Designing a minibinder against NlpE

The target is the copper resistance protein NlpE from Bacteroidota, or possibly one domain of it. Its site consists of several strands and neighboring loops, with a mix of acidic, polar and hydrophobic side chains.

Target sequence: MKTCFILGCALFGMAACKNNTSKNGASAAKDISGCYHFIHDKDTVFLHLTAAGKTVTGTLSYNYFEKDKSTGSIKGKLYGDTIIADYRFTSEGMESVRQVALLKKGDTLVEGYGDVTEQNGKMVFTNPDSLVYNNDNVLQRTDCP

The starting design, an 80-residue minibinder: QKKFKKLLMPYDVEVYVIYDKKKKKVKFENKTKKGKSYVYMENVEKVELYKKNKKWRVKVELENHVYNFKPTNAKIYFLQ

Predicted starting complex, target first:
């Protein structure tokens, strides 16, 4: 039996299974990583986002006029242009966890809005595929401090 | 000992709290600038709606957690 036949025929199929998706994943992560803010009157939102492959981490702070401030971390996944993440935050000294959803629109991110349910101390979307992404409070790219 | 949690929804303007004591279920209907959204909770032991320092407070007690919420405006409806 010729070793050349086994090597040539077997490896041809394996060579067709390229890891080009990994390179595209790294490029997409680089596209979305950075800092984003919303500023309107006395309302601010600040997001520092780091994406590595499909893994997303970062910090997120909400400071709405006459509401309790919220600050904390996100950890989640990138699904195309959509981020779904757990937001672990502190407000009035109490730690809580909820899901957040962010949709990439050009150089901006728009927060998703929809129904949630309480599940073992965390607020989770009942249907992440049915979220509404309105353009009222758009997170714009900004310099990281 | 039960853990206190915050129920925080951005842009809450008006909240309707619908409590079914028999089924131990709560539904919050939040009216925001982005439209309506719902928060569902099950295994609810107690719901309180009250004012403190002229601001609304909602406390929802579950088996293992107590959620606190400060809506801009609120009404509660008991289905029991």
């Amino acid at each position: 039996m010729k070793t050349c036949f086994i090597l040539g025929c077997a490896l041809f199929g394996m060579a067709a299974c390229k890891n080009n998706t990994s390179k595209n994943g790294a490029s997409a992560a680089k596209d979305i990583s950075g800092c984003y803010h919303f500023i309107h009157d006395k309302d601010t939102v600040f997001l520092h986002l780091t994406a590595a492959g499909k893994t997303v981490t970062g910090t997120l702070s909400y400071n709405y006029f006459e509401k309790d401030k919220s600050t904390g971390s996100i950890k989640g996944k990138l699904y195309g242009d959509t981020i779904i993440a757990d937001y672990r935050f502190t407000s009035e000294g109490m730690e809580s966890v909820r899901q957040v959803a962010l949709l990439k629109k050009g150089d901006t991110l728009v927060e998703g809005y929809g129904d949630v349910t309480e599940q073992n101390g965390k607020m989770v979307f009942t249907n992440p595929d049915s979220l509404v992404y309105n353009n009222d409070n758009v997170l714009q790219r900004t310099d990281c401090p | 000992q039960k853990k206190f949690k915050k129920l925080l929804m951005p842009y809450d303007v008006e909240v309707y709290v619908i409590y079914d004591k028999k089924k131990k279920k709560v539904k919050f209907e939040n009216k925001t600038k982005k439209g309506k959204s719902y928060v569902y909770m099950e295994n609810v032991e107690k719901v309180e709606l009250y004012k403190k320092n002229k601001k609304w407070r909602v406390k929802v007690e579950l088996e293992n957690h107590v959620y606190n919420f400060k809506p801009t405006n609120a009404k509660i409806y008991f289905l029991q």

Every structure and binding outcome here comes from computation, and none has been measured in an experiment. Each variant is compared with its parent, the best design so far, and all mutations are in the binder.

1. What does Pro10Ile, in the loop after strand 1, do? Predicted binding is sharply reduced. The proline rests against the target's Tyr64, whereas the isoleucine variant cannot be placed reliably on the target. Both side chains are hydrophobic, so the proline may matter for the way its ring restrains the loop.

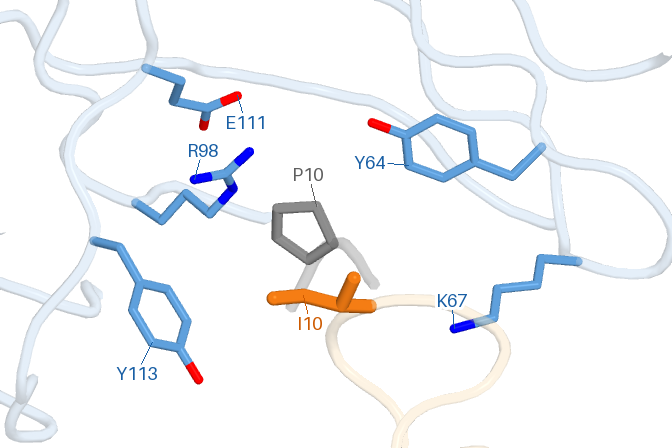
Pro10Ile laid onto the parent's pose near target Tyr64, Lys67 and Tyr113, with the old side chain gray, the new one orange and target residues blue. Only one of the repeated predictions is pictured each time, with dashes for its possible hydrogen bonds; the text goes by what most predictions agree on, which may be fewer bonds.

2. How about Lys5Arg in strand 1, together with Pro10Lys? The pair is predicted to impair binding severely. Lys5 only grazes the target around Glu95 and Ser96, while Pro10 meets its Tyr64. Again no dependable binding position emerges. Losing the proline is the likelier cause, although the arginine cannot be cleared.

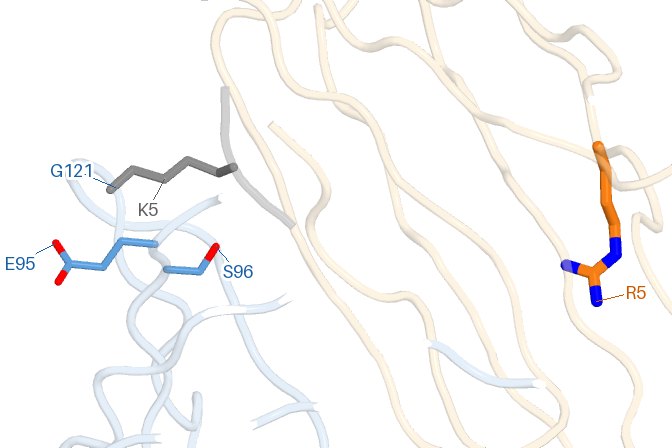
Lys5Arg laid onto the parent's pose, with target Glu95, Ser96 and Gly121.

3. What follows from Val39Gln, in strand 4? Predicted binding is greatly reduced, and the placement becomes uncertain. The valine lies against the target's Val116 and Met123, between two binder residues that hydrogen bond to the target's backbone. A longer, polar side chain probably suits this hydrophobic spot poorly.

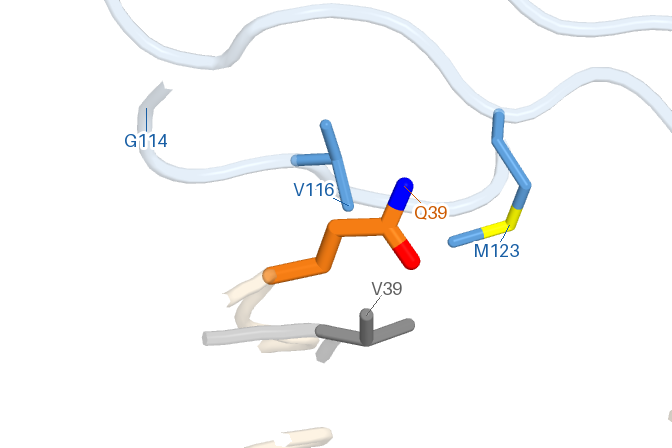
Val39Gln with target Gly114, Val116 and Met123.

4. Where do Lys55Arg in strand 6 and His65Tyr in strand 7 lead? Predicted binding is improved, and this variant becomes the parent. His65 touches the target's Gly121; the longer tyrosine also lies against Asn120 and hydrogen bonds to its backbone. Neither residue at position 55 makes lasting contact here, so the tyrosine is the more plausible contributor, though it is not tested alone.

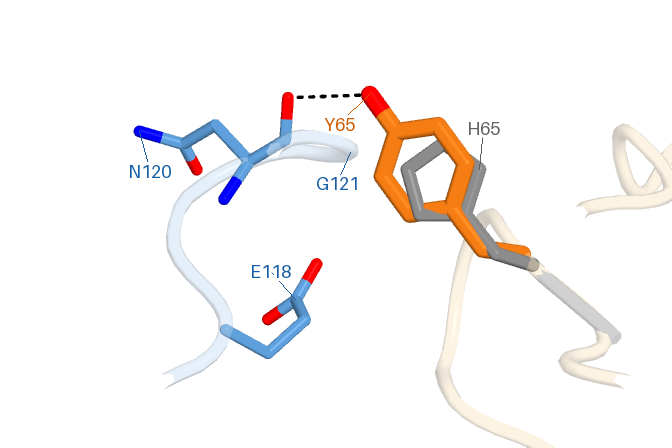
His65Tyr with target Glu118, Asn120 and Gly121.

5. What happens with Tyr11Leu in the loop after strand 1 and Tyr67Lys in strand 7? Predicted binding is reduced by a wide margin. In the parent, Tyr11 leans on the target's Lys67, while the binder's Tyr67 hydrogen bonds to target Glu118 and covers Gly121 and Met123. With both rings gone, no trustworthy complex is obtained, and either loss could be responsible.

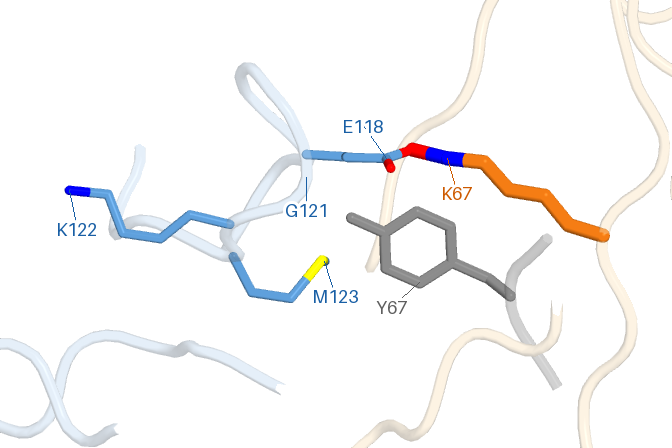
Tyr67Lys with target Glu118, Gly121, Lys122 and Met123.

6. What is the effect of Met41Phe, in strand 4? This single mutation is predicted to improve binding and is carried forward. Both side chains rest against the target's Glu118, but the rigid ring may fill the space better. Elsewhere, the binder's Leu7 gains contact with target Ser91 and Glu92, and its Tyr65 gains a hydrogen bond to Asn120, while its Val39 loses touch with Met123.

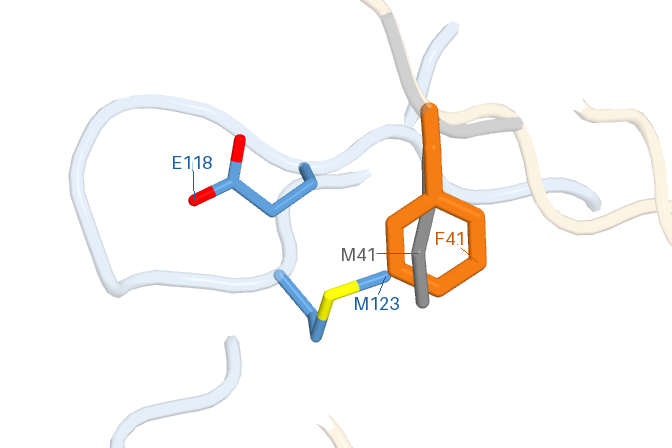
Met41Phe with target Glu118 and Met123.

7. How do Leu7Phe in strand 1 and Leu62Lys in a loop fare? Predicted binding is reduced. Leu7 touches the target's Ser91, Glu92 and Met94 and makes a backbone hydrogen bond to Ser96, whereas the bulkier phenylalanine only brushes Ser96. Lys62 keeps the leucine's contact with target Glu118 and adds a salt bridge, which apparently does not make up for what is lost.

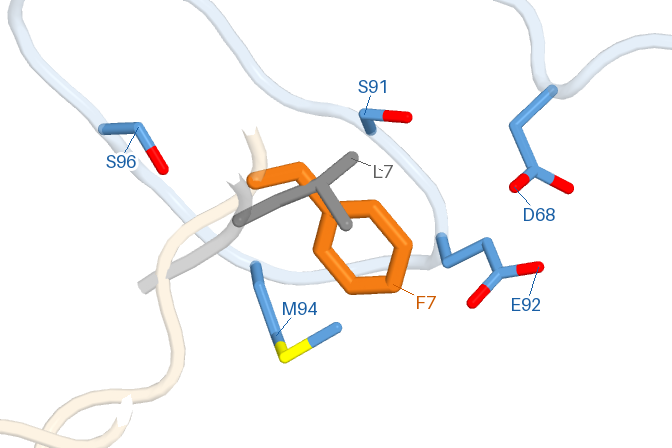
Leu7Phe with target Ser91, Glu92, Met94 and Ser96.

8. What if Val39Ile in strand 4 accompanies Tyr67Lys? The combination is predicted to impair binding heavily. The parent holds the target's Val116 with Val39, and its Glu118, Gly121 and Met123 with Tyr67; the variant finds no convincing position. Lys67 in the binder has now appeared twice with this result, suggesting that a positive charge is no substitute for the ring, though the larger isoleucine may contribute.

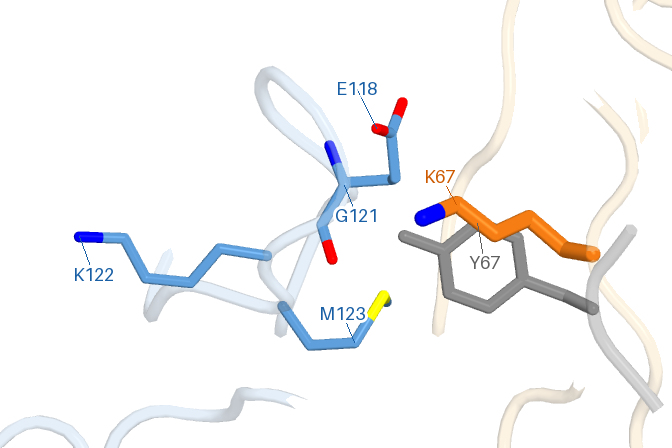
Tyr67Lys beside target Glu118, Gly121, Lys122 and Met123.

9. What about Tyr38Lys in strand 4 with Tyr67Trp? Predicted binding is improved, and both mutations join the parent. Position 38 keeps its contacts with the target's Asp115 and Val116, including hydrogen bonds that need only the binder's backbone. Trp67 gives up the hydrogen bond to target Glu118 but spreads across Glu118, Gly121, Lys122 and Met123. The broader ring may help, as may a lysine near Asp115, but the binder also shifts and the credit cannot be divided.

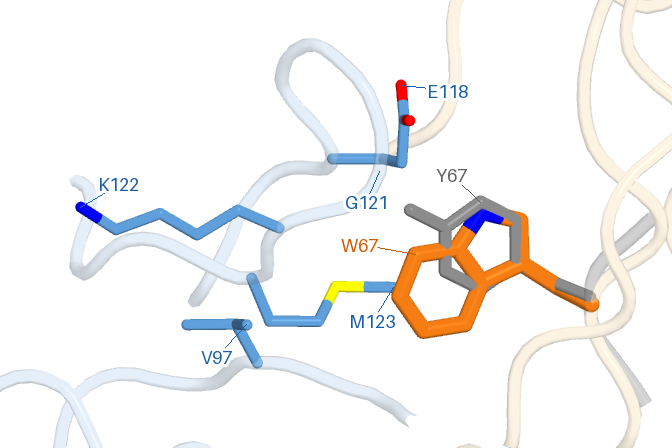
Tyr67Trp with target Glu118, Gly121, Lys122 and Met123.

10. What comes of Asp12Asn, in the loop after strand 1, plus Tyr65Arg? Together they are predicted to impair binding. The neutral asparagine loses the salt bridge to the target's Lys67. Arg65 forms one with target Glu118, but gives up the contact with Gly121 and the hydrogen bond to Asn120's backbone, and the binder moves. Either exchange could account for the decline.

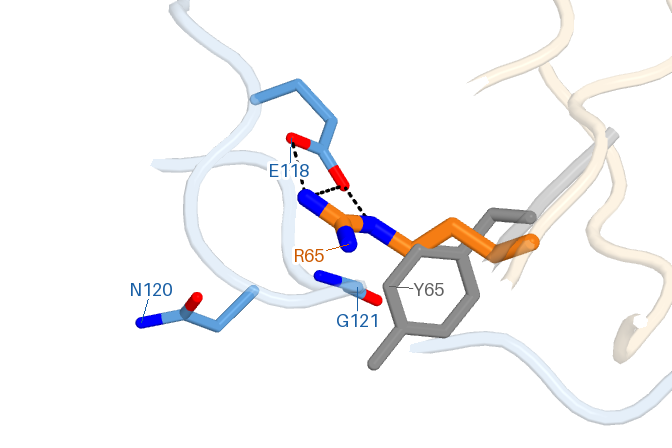
Tyr65Arg with target Glu118, Asn120 and Gly121.

11. What does the reversion Lys38Tyr do alongside Leu62Lys? Predicted binding is greatly reduced. Tyr38 keeps the same contacts with the target's Asp115 and Val116, and Lys62 again adds a salt bridge to Glu118, so the contacts do not explain the drop. Both variants carrying Lys62 fall behind, which casts suspicion on it without isolating it.

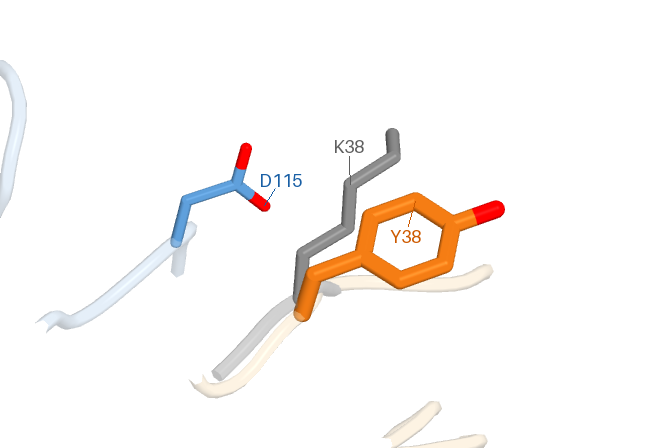
Lys38Tyr with target Asp115.

12. How does the design respond to Pro10Lys with Val39Ala? Predicted binding is reduced. Lys10 loses the proline's contacts with the target's Tyr64 and Tyr113. The small alanine scarcely reaches target Val116 and no longer meets Met123. The binder shifts, and its Arg55 forms salt bridges with target Asp68 and Glu92, but these seem not to replace the lost hydrophobic contacts.

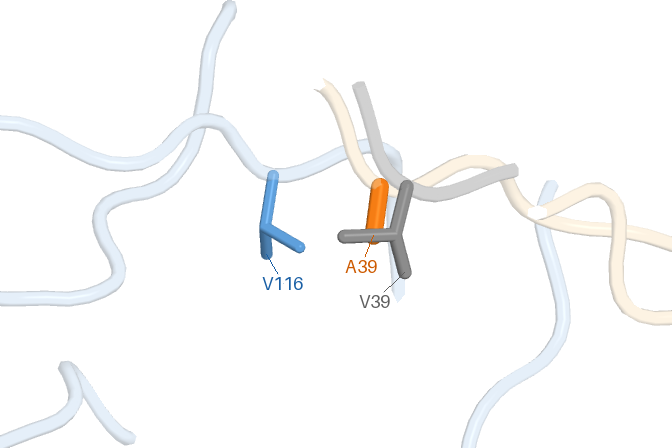
Val39Ala near target Val116, with the parent laid onto the variant's pose.

13. What results from Phe4Glu in strand 1 and Lys34Arg in the loop before strand 4? The pair is predicted to improve binding and is kept. Glu4 touches the target's Met94, as the phenylalanine does. Arg34 leaves the lysine's partner, target Asp136, to lie against Tyr113 and hydrogen bond to Asn134 and the backbone of Glu111. The binder's Met9 and Gly35 also gain backbone hydrogen bonds, to target Asp68 and Tyr113 respectively. Arginine's flat tip, with several hydrogen bond donors, plausibly suits this spot, though Glu4 may share the credit.

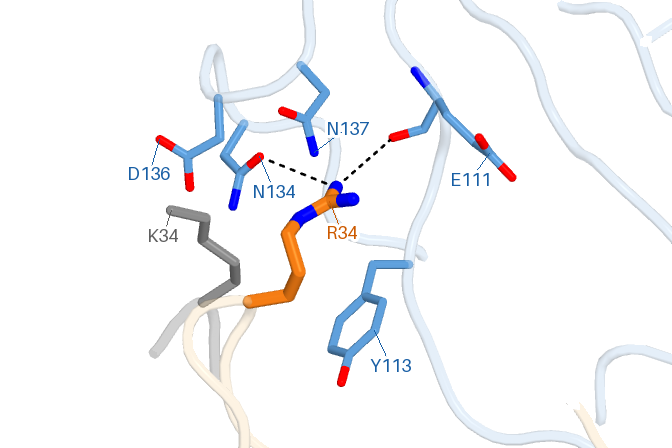
Lys34Arg with target Glu111, Tyr113, Asn134 and Asp136.

14. What do two loop mutations, Pro10Tyr and Gly35Met, bring? Predicted binding is reduced. Tyr10 reaches beyond the target's Tyr64 to its Tyr62, Lys67 and Asp68, while Met35 trades glycine's backbone hydrogen bond to target Tyr113 for a side-chain contact. The binder's Leu8, Met9 and Asp12 each lose an interaction. Proline and glycine both favor distinctive backbone shapes, so replacing them may disturb the loops.

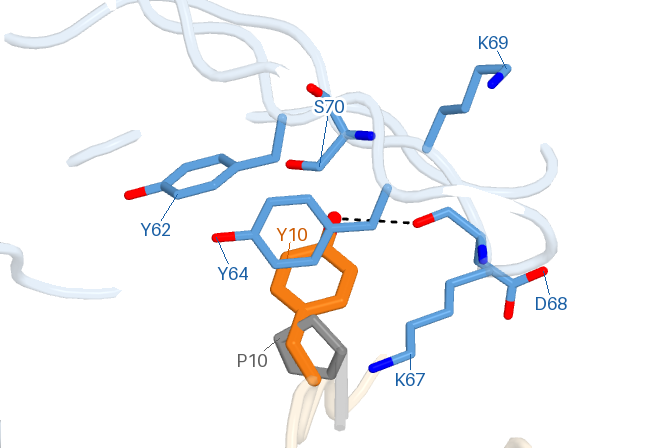
Pro10Tyr with target Tyr62, Tyr64, Lys67 and Asp68.

15. How do Tyr40Thr in strand 4 and Lys70Pro in a loop turn out? They are predicted to impair binding strongly. Thr40 preserves the backbone hydrogen bonds to the target's Val116, Thr117 and Glu118, but no longer reaches Thr126. Pro70 loses the salt bridge to target Glu92, and contacts at binder positions 9, 10 and 12 disappear too. Intact strand pairing appears insufficient by itself.

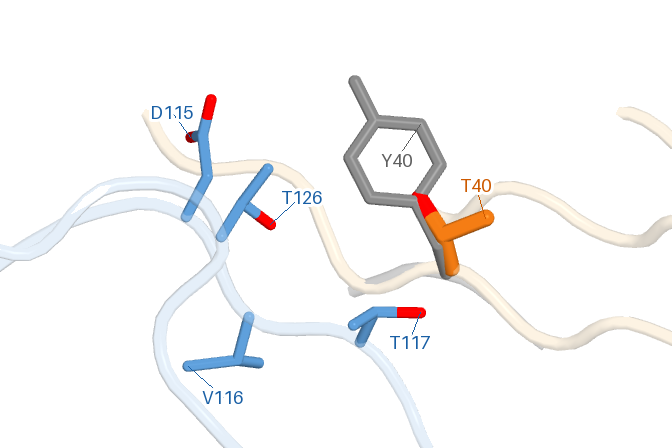
Tyr40Thr with target Val116, Thr117 and Thr126.

16. What happens when Lys36Arg and Phe41Val are combined in strand 4? Predicted binding is reduced. Position 36 goes from skimming the target's Tyr113 to making no persistent contact. In this parent, Phe41 touches both Glu118 and Met123 of the target, while the shorter valine reaches only Glu118. Together with the result for Met41Phe, this suggests that a large ring fits best.

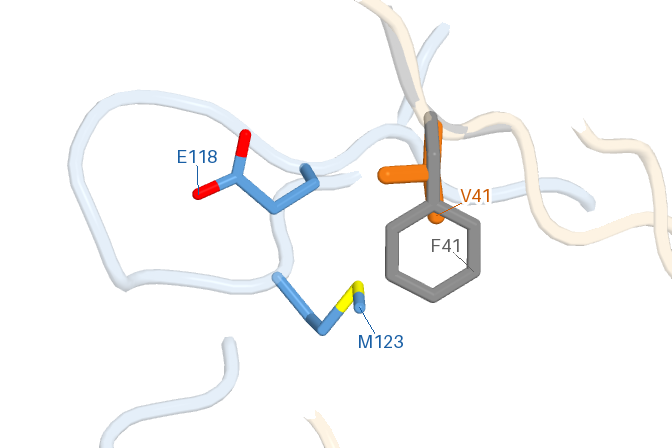
Phe41Val with target Glu118 and Met123.

17. Where does Pro10Val leave the design when paired with Ser37Gln in strand 4? Predicted binding is reduced. Val10 loses contact with the target's Tyr64. Gln37 stays against target Tyr113 but exchanges serine's hydrogen bond to it for one to the backbone of Gly114. Backbone hydrogen bonds from the binder's Met9 and Gly35 also vanish, so both regions may be unsettled.

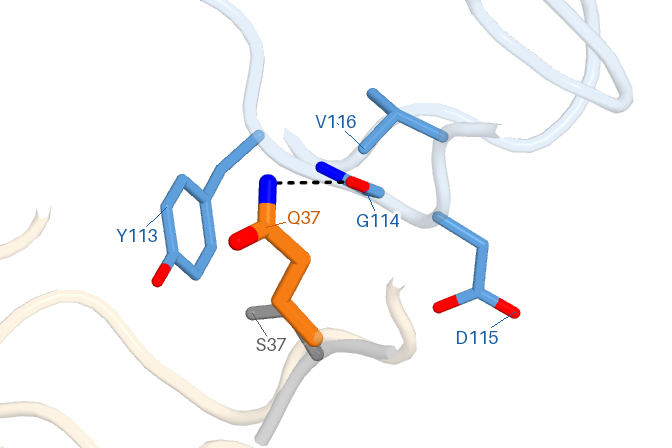
Ser37Gln with target Tyr113 and Gly114.

18. What about Met9Phe in the loop after strand 1, with Asn68Asp in strand 7? This variant is predicted to impair binding. Phe9 loses the backbone hydrogen bond to the target's Asp68. The binder's Asn68 touches target Met94, whereas the aspartate puts a negative charge near Glu92. Repulsion is a reasonable suspect, and the binder's Arg55 also loses its salt bridges to that acidic patch.

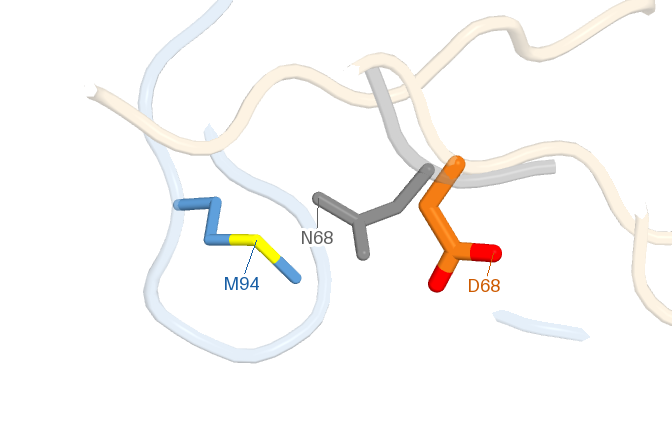
Asn68Asp with target Met94.

19. What do the strand 7 neighbors Trp67Thr and Asn68Tyr do? Predicted binding is sharply reduced. Threonine keeps none of tryptophan's contacts with the target's Glu118, Gly121, Lys122 and Met123, and Tyr68 does not retain the contact with Met94. The loss of the broad ring probably matters most, although the two mutations are not separated.

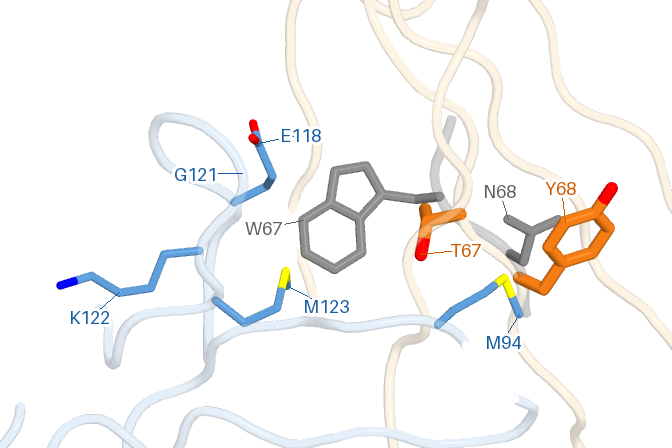
Trp67Thr and Asn68Tyr with target Met94, Glu118, Gly121, Lys122 and Met123.

The best design overall is variant 13, which carries Phe4Glu, Lys34Arg, Tyr38Lys, Met41Phe, Lys55Arg, His65Tyr and Tyr67Trp. Its predicted binding is greatly improved over the start, and its interface is modelled with confidence.

Final sequence: QKKEKKLLMPYDVEVYVIYDKKKKKVKFENKTKRGKSKVYFENVEKVELYKKNKRWRVKVELENYVWNFKPTNAKIYFLQ

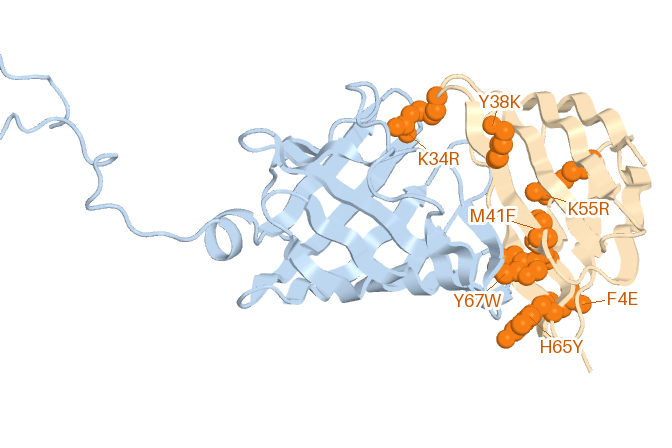
The final complex, with the target pale blue, the binder pale orange and the side chains that differ from the start as orange spheres.

What, then, does this target want? The predictions favor a binder strand, residues 38 to 40, paired with the backbone of target Val116 to Glu118. They favor a compact hydrophobic valine at binder position 39 and aromatic rings at 40, 41, 65 and 67, which together cover the target from Thr117 to Thr126. Around target Tyr113, they favor arginine at 34, glycine at 35 and serine at 37.

Elsewhere, the favored binder has leucine at 7 and proline at 10. Its Lys6, Arg55 and Lys70 face the acidic patch of target Asp68 and Glu92, and its Asp12 pairs with target Lys67.

The predictions argue against replacing the binder's Pro10 or putting glutamine at 39. Less certainly, since these mutations come in pairs, they discourage shrinking the rings, placing an acid near target Glu92, and exchanging the residues at 62, 65 or 67 for positive charges beside target Glu118. In that region, close hydrophobic contact appears to count for more than an added salt bridge.